Target, ketopantoate reductase C-terminal domain-containing protein from Komagataeibacter: AVMGGTCFIVSKLDAQGRIVQTGSLPRLSVGERDGRDTPAARSIAEILSGPGFETVCSTHILQDMWDKWVLLASLGSICCLMRGTVGDVATQPAGQAFAQAVIHECAATAAAAGYPLRDATLKSTVSLLTKTDSTLTSSMFRDLLQGAPVEAQQIIGDLVRRARVHQIPTPLLDLADLNLRVYEQQRHA
Starting binder, a 63-residue minibinder: ERVRDIEMEKRILGRPTTLRIRITDRSTVIRLDDGRTYTLRYRRSSIDLYDSDGRLLLKFWRA

Folding the sequences together gives this model.
């Protein structure tokens, strides 16, 4: 596909595998990977917008996708390694420093890949993932708590592989990746 | 089995277009009055968009 897309949906699966929305209505972004503003991208955005969701056309969709990847990989690593919410981690001694270190590994990888987070985006991400009163969890952590398959390879494993290509050290992401691989092996036992 | 059918009109690239939308627990299918069809499949970690030929156009990762 020549287009990319991102979304942020605060949702979870119930015991029957149905999506239960727990937050604001979904917002999707679509765009040509080369940044052109095209009728094709605008048409998709208009078609996908409707009651209950909004889709916007982005002329920087690859950067938007990397920004999201950093957020998802950081959140997943933090929650799965520490088995808690963002706030559970942030209230502990060294918890905020740990969360920041995870974010910086992910952000350094994105920068090396050509998609450095803007300062405002990085600050937002740090703020979100260090809030002491936050009940935020990752979908990976929620799946882990239910004994369900966790799609760690596409989010965390792929980012580690990208970091290795660029020689970016990611010891915390490495631990998260290992942790989730062990979980997946045990789930099959 | 929950099925919801919605019909709406809206402008797509300035052209008035009728959309017929079928929503189920696992998917949303959007049919345009010019014959085009788009399918959103709800996966565990993503929502995947397919065109009329069944080709994957986009993957939207969920948080």
């Amino acid at each position: 596909a020549v287009m990319g897309g991102t979304c942020f949906i605060v949702s979870k699966l119930d015991a029957q595998g149905r999506i239960v929305q727990t937050g604001s209505l979904p917002r999707l972004s679509v765009g040509e990977r080369d940044g052109r503003d095209t009728p094709a991208a605008r048409s998709i955005a208009e078609i996908l917008s409707g009651p209950g969701f909004e889709t916007v056309c982005s002329t920087h969709i690859l950067q938007d996708m990397w920004d999201k990847w950093v957020l998802l990989a950081s959140l997943g690593s933090i929650c799965c390694l520490m088995r808690g919410t963002v706030g559970d981690v942030a209230t502990q001694p060294a918890g905020q420093a740990f969360a920041q270190a995870v974010i910086h590994e992910c952000a350094a990888t994105a920068a090396a890949a050509g998609y450095p987070l803007r300062d405002a985006t990085l600050k937002s991400t740090v703020s979100l993932l260090t809030k002491t009163d936050s009940t935020l969890t990752s979908s990976m952590f929620r799946d882990l708590l239910q004994g369900a398959p966790v799609e760690a390879q596409q989010i965390i494993g792929d980012l580690v592989r990208r970091a290795r290509v660029h020689q970016i050290p990611t010891p915390l992401l490495d631990l998260a990746d290992l942790n989730l691989r062990v979980y997946e092996q045990q789930r099959h036992a | 089995e929950r099925v919801r059918d919605i019909e709406m009109e809206k402008r797509i690239l300035g052209r008035p277009t009728t959309l017929r939308i079928r929503i189920t627990d696992r998917s949303t299918v959007i049919r345009l009055d010019d014959g085009r069809t788009y399918t959103l499949r709800y996966r565990r970690s993503s929502i995947d968009l397919y065109d009329s030929d069944g080709r994957l156009l986009l993957k939207f990762w969920r948080a």

The target sequence may be one domain of a longer protein. The site on it combines two strand stretches (Met3 to Cys7 and Leu28 to Val30), a helix from Ser43 to Leu48 with the loop after it (Ser49 to Phe53), the helix face of Lys68, Leu71, Leu72 and Leu75, and a region running from Leu136 to Ile155. The binder is a small protein of six strands.

Every structure here is a computed model, and every verdict on binding comes from scoring a predicted interface, not from an experiment. The template is the best design so far. Each candidate changes the template, and replaces it only if it does better.

Problem: Residue 63 is the binder's last, in the tail after strand 6. What does the mutation Ala63 to Leu do to the starting design?

Solution: Predicted affinity rises, and Leu63 enters the template. Ala63 touches target Phe8 and bonds through its backbone to Ser139. Leu63 keeps a backbone bond with Ser139 and reaches target Val10, Leu71, Leu72 and Leu75. A likely reason is size: the longer greasy side chain covers more of a greasy surface.

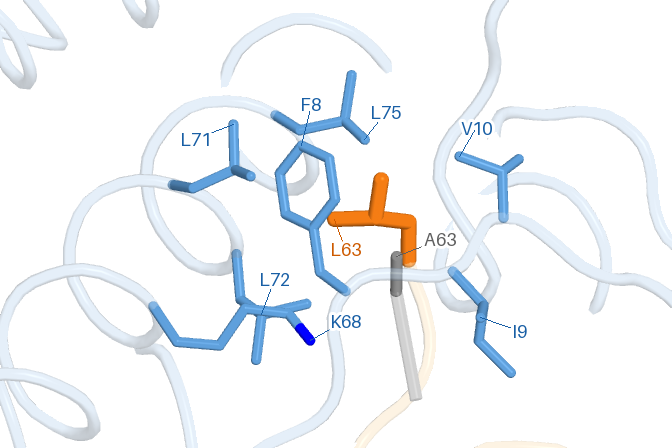
Ala63 to Leu, with the old side chain gray, the new one orange, and target residues Phe8, Ile9, Val10, Lys68, Leu71, Leu72 and Leu75 blue. Here and below, any dashes link polar atoms that lie close in one sampled model; the text follows the consensus of the predictions, so the two can differ.

Problem: Residue 21 lies in strand 2. How does the template respond to Ile21 to Tyr?

Solution: Predicted affinity rises again, so Tyr21 is carried forward. Ile21 has no steady contact with the target. Tyr21 rests against target Gly50 and Pro51, and its side chain hydrogen-bonds to the backbone of Ile47. Tyr probably suits this spot because it offers both an aromatic ring and a polar hydroxyl.

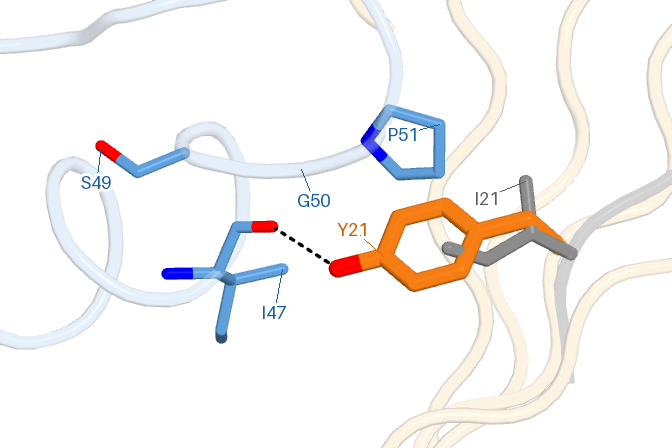
Ile21 to Tyr, with target residues Ile47, Ser49, Gly50 and Pro51.

Problem: Leu63 to Ala puts the original residue back at the tail, now with Tyr21 present. Where does that leave the candidate?

Solution: It falls behind, with lower predicted affinity, and the template keeps Leu63. Ala63 retains its backbone bonds to target Ser139 but loses the contacts with Lys68, Leu71, Leu72 and Leu75. As the backbone bonds survive, the missing side-chain bulk is the likelier cause.

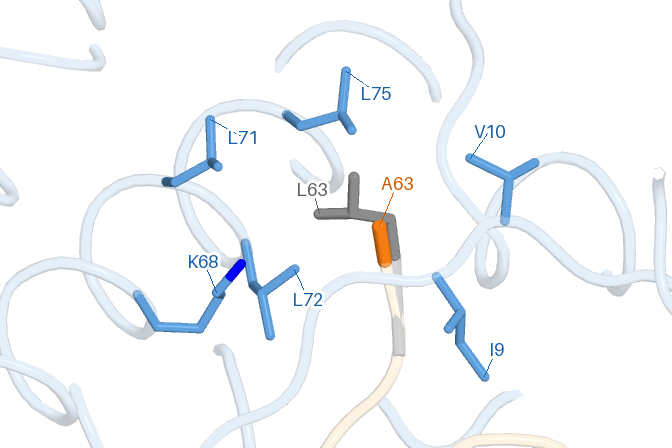
Leu63 to Ala, with target residues Ile9, Val10, Lys68, Leu71, Leu72 and Leu75.

Problem: Residue 13 sits in the loop after strand 1. What follows from Leu13 to Asp, a greasy side chain exchanged for a charged one?

Solution: Predicted affinity rises, and Asp13 joins the template. Leu13 lies against target Pro39, Arg42 and Ser43, with a backbone bond to Glu46. Asp13 gives these up for a hydrogen bond with Ser43. Nearby, the binder's Lys10 gains a salt bridge with target Glu46. An acidic side chain plausibly fits this polar stretch better than Leu does.

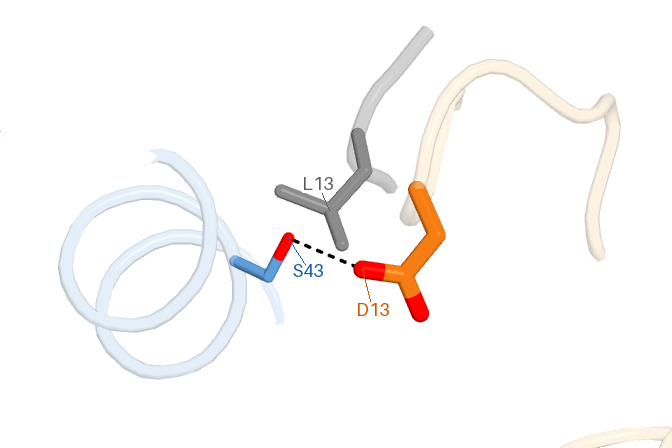
Leu13 to Asp, with the old binder laid onto the new pose and target residue Ser43.

Problem: Residue 26 is in the loop between strands 2 and 3. Does reversing its charge, Arg26 to Glu, matter?

Solution: Hardly: predicted affinity stays about level, and the template keeps Arg26. Arg26 sits near target Arg18, a like charge, while Glu26 makes no steady contact. The mutation removes a probable repulsion without forming a new bond, and a few contacts elsewhere disappear, including the binder's Arg44 with target Gln146.

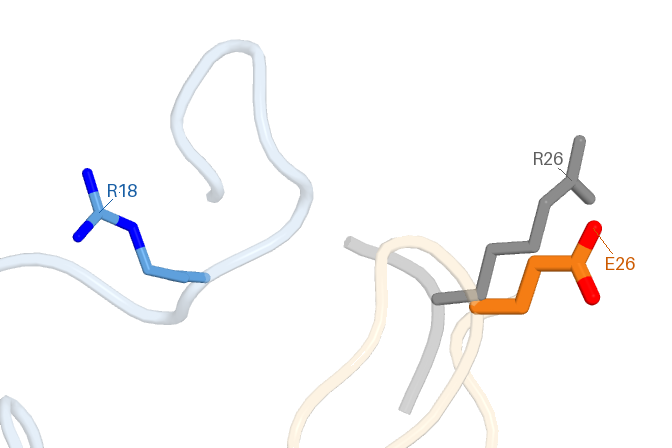
Arg26 to Glu, with target residue Arg18.

Problem: Tyr21 to Ser keeps a hydroxyl in strand 2 but removes the ring. What is the effect?

Solution: Predicted affinity falls sharply, and Tyr21 stays. In the template it bonds to the backbone of target Ile47 and Ser49 and lies against Gly50, Pro51 and Phe53. Ser21 has no steady contact at all, and the Lys10 salt bridge with target Glu46 goes too. Ser is probably just too small to reach the target here.

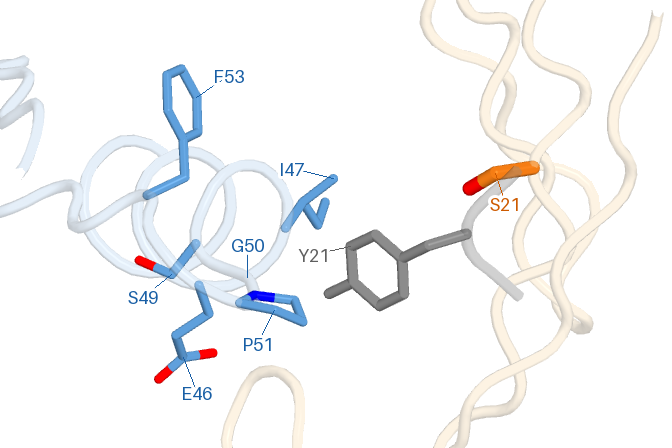
Tyr21 to Ser, with target residues Glu46, Ile47, Ser49, Gly50, Pro51 and Phe53.

Problem: Residue 61 comes near the end of strand 6. Can Leu stand in for the aromatic side chain in Trp61 to Leu?

Solution: Not in this model: predicted affinity drops a long way, and the template holds on to Trp61. Trp61 spans target Leu72, Glu151, Ala152, Gln154 and Ile155, whereas Leu61 touches only Leu72. Leu is greasy too, so the loss seems to come from its smaller size.

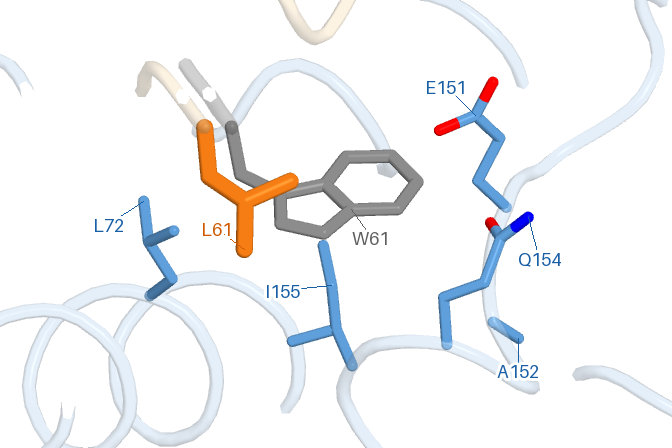
Trp61 to Leu, with target residues Leu72, Glu151, Ala152, Gln154 and Ile155.

Problem: Four mutations arrive together: Ile6 to Val and Arg11 to Asn in strand 1, Thr37 to Ile in strand 4, and Leu58 to Met in strand 6. What does the set do?

Solution: Predicted affinity rises, and all four are carried forward. Val6 still meets target Pro51. Asn11 loses a faint touch on Glu46, and residue 37 has no steady contact before or after. Leu58 lies on target Gly4 and Val30, Met58 on Met3 and Val30. The binder's Ser45 also gains contact with Glu151. These shifts are small, and nothing here shows which mutation helps.

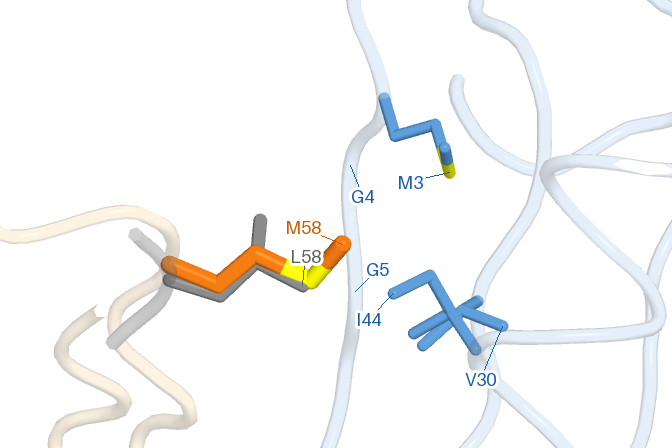
Leu58 to Met, with target residues Met3, Gly4, Gly5, Val30 and Ile44.

Problem: Residue 62 is the last but one, beside the tail. What comes of Arg62 to His?

Solution: Predicted affinity rises, and His62 enters the template. The direct contacts do not explain it: Arg62 hydrogen-bonds with target Ser11 and lies against Ser11 and Ile19, while His62 only grazes Cys7, Leu72 and Ser139. Elsewhere, the binder's Tyr21 and Thr28 gain contact with target Phe53, which may contribute.

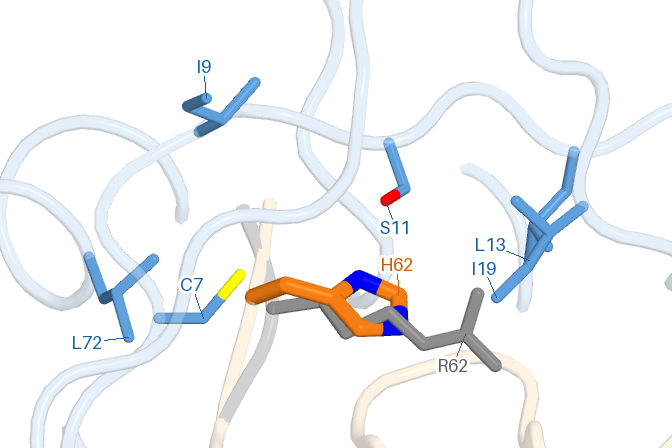
Arg62 to His, with target residues Cys7, Ile9, Ser11, Leu13, Ile19 and Leu72.

Problem: Another set of four combines Leu19 to Asp and Ile23 to Thr in strand 2, Leu32 to Met in strand 3, and Trp61 to Ser in strand 6. How does it fare?

Solution: Predicted affinity falls steeply, and none of the four is kept. Leu19 loses target Ile47 and Ile23 loses Pro51, while Met32 still reaches Ile47. Trp61 gives up Glu151, Ala152, Gln154 and Ile155, and Ser61 has only a backbone bond to Lys68. Losing so much greasy surface probably hurts, but the blame cannot be divided among the mutations.

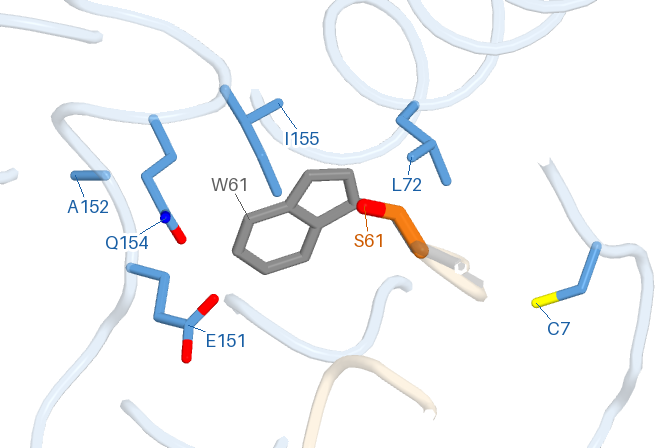
Trp61 to Ser, with target residues Cys7, Leu72, Glu151, Ala152, Gln154 and Ile155.

Problem: Back at the tail, does Leu63 to Tyr, a larger and aromatic side chain, change anything?

Solution: Not noticeably; predicted affinity holds steady and Leu63 remains. Tyr63 keeps target Leu71, Leu72 and Leu75, adds Leu136, and retains the backbone bonds to Ser139 and Arg142. Leu probably fills most of the useful space already.

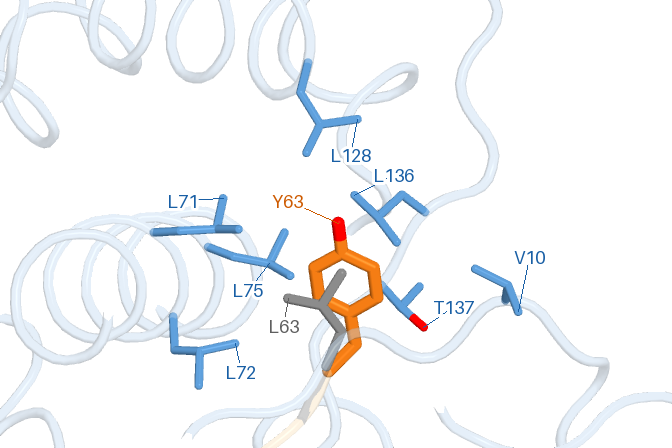
Leu63 to Tyr, with target residues Val10, Leu71, Leu72, Leu75, Leu128, Leu136 and Thr137.

Problem: Strand 6 is tested again with Met58 to Val, a shorter greasy side chain. What is the result?

Solution: A large fall in predicted affinity, so Met58 stays. Val58 still touches the same target residues, Met3 and Val30, so its own contacts do not account for the drop. Farther off, the binder's Tyr21 and Thr28 lose target Phe53, and Tyr21 also loses a bond to the backbone of Ser49. Why this follows is unclear.

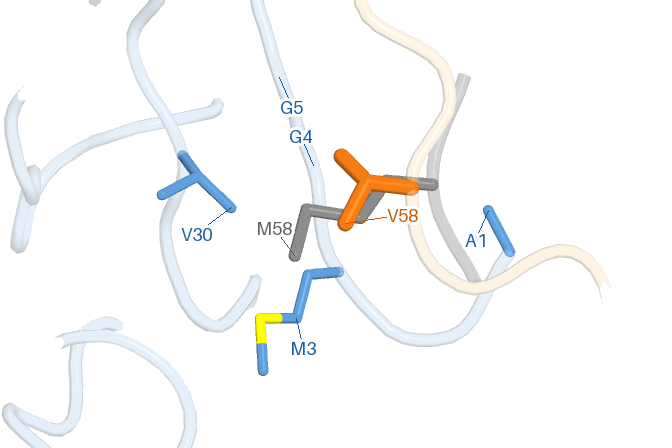
Met58 to Val, with the old binder laid onto the new pose and target residues Ala1, Met3, Gly4, Gly5 and Val30.

Problem: Would a branched side chain serve at the tail, as in Leu63 to Ile?

Solution: About equally well: predicted affinity barely moves, and the template is unchanged. Ile63 exchanges target Leu71 and Leu72 for Leu136, keeps Leu75, and drops its backbone bond with Ser139 but not the one to Arg142. Similar size and greasiness may be what keeps the two even.

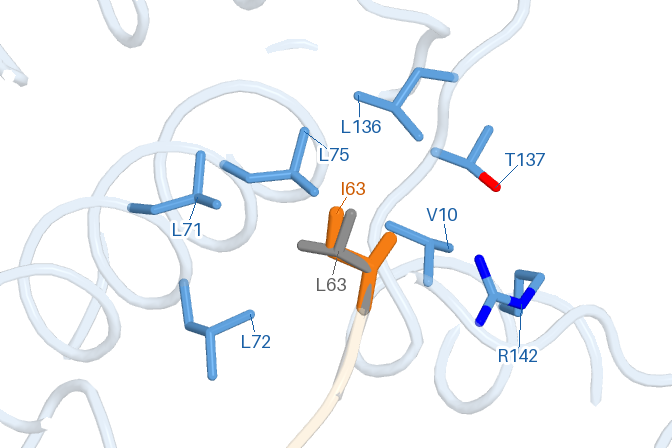
Leu63 to Ile, with target residues Val10, Leu71, Leu72, Leu75, Leu136, Thr137 and Arg142.

Problem: The same exchange is tried in strand 2, Leu19 to Ile. What changes?

Solution: Very little, as predicted affinity is essentially flat and Leu19 stays. Both side chains lie on target Ile47, and only minor contacts shift elsewhere. The two are equally greasy and alike in size, which fits the result.

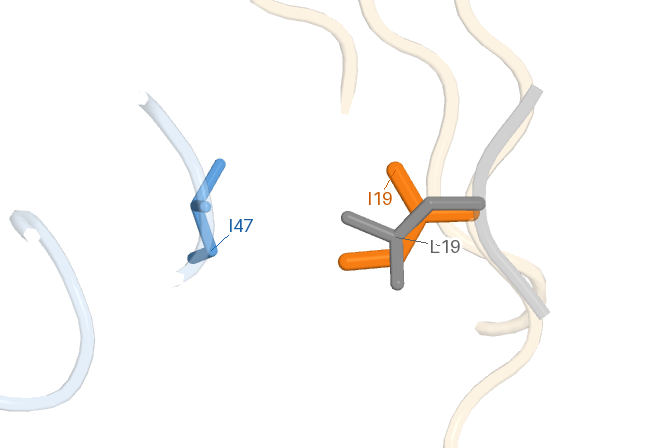
Leu19 to Ile, with target residue Ile47.

Problem: Leu63 to Asn brings a polar side chain to the tail. How does it compare?

Solution: Predicted affinity falls, and Leu63 is retained. Asn63 keeps its backbone bonds to target Ser139 and Arg142, but of the three leucines it touches only Leu75. The binder's Arg43 and Arg44 also lose their contacts with Glu151. A polar side chain is probably a poor match for a greasy patch.

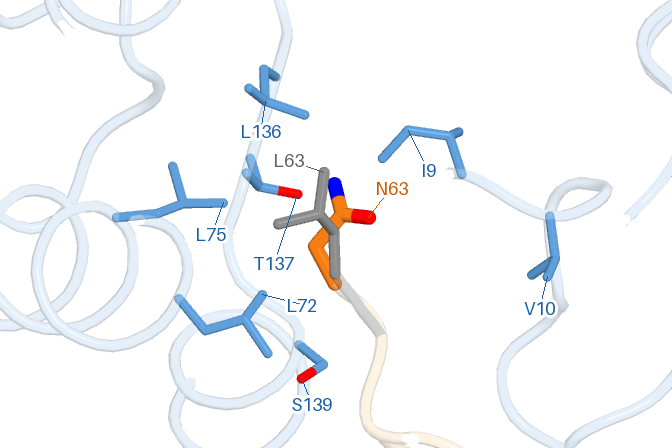
Leu63 to Asn, with target residues Ile9, Val10, Leu72, Leu75, Leu136, Thr137 and Ser139.

The best design overall is therefore the template that gained His62. It carries Val6, Asn11, Asp13, Tyr21, Ile37, Met58, His62 and Leu63, and its predicted affinity is far above the starting design's: ERVRDVEMEKNIDGRPTTLRYRITDRSTVIRLDDGRIYTLRYRRSSIDLYDSDGRLLMKFWHL

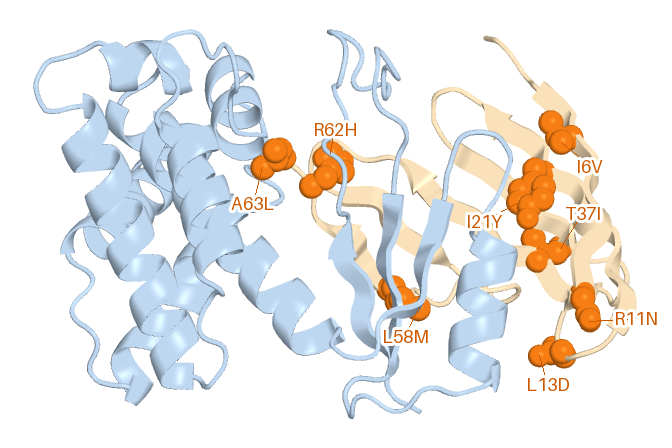
The whole complex, with the target pale blue, the binder pale orange, and the side chains that differ from the start shown as orange spheres.

What does this target want from a binder? The predictions favor a large aromatic side chain at two positions. Tyr21 covers target Gly50, Pro51 and Phe53 while bonding to the backbone nearby, and both Ile and Ser do worse there. Trp61 covers Glu151 to Ile155; Leu costs a great deal, and Ser also appears in a set that fails. At the tail, residue 63 should be bulky and mostly greasy to meet the leucines around Leu72: Leu, Tyr and Ile come out about even, while Ala and Asn fall short. Residue 19 needs a greasy side chain against Ile47, with Leu and Ile equivalent; Asp is doubtful, having been tried only alongside other mutations.

Polar side chains are favored at the edges. Asp13 is preferred to Leu beside Ser43. Lys10 pairs with Glu46, and Arg44 with Asp143 and Glu151, though neither was varied. Met58 is strongly preferred to Val, and His62 to Arg, for reasons the contacts leave open. The predictions advise against small or polar replacements where the target is greasy, and against expecting a gain from removing a like charge, as at Arg26, when no new contact forms.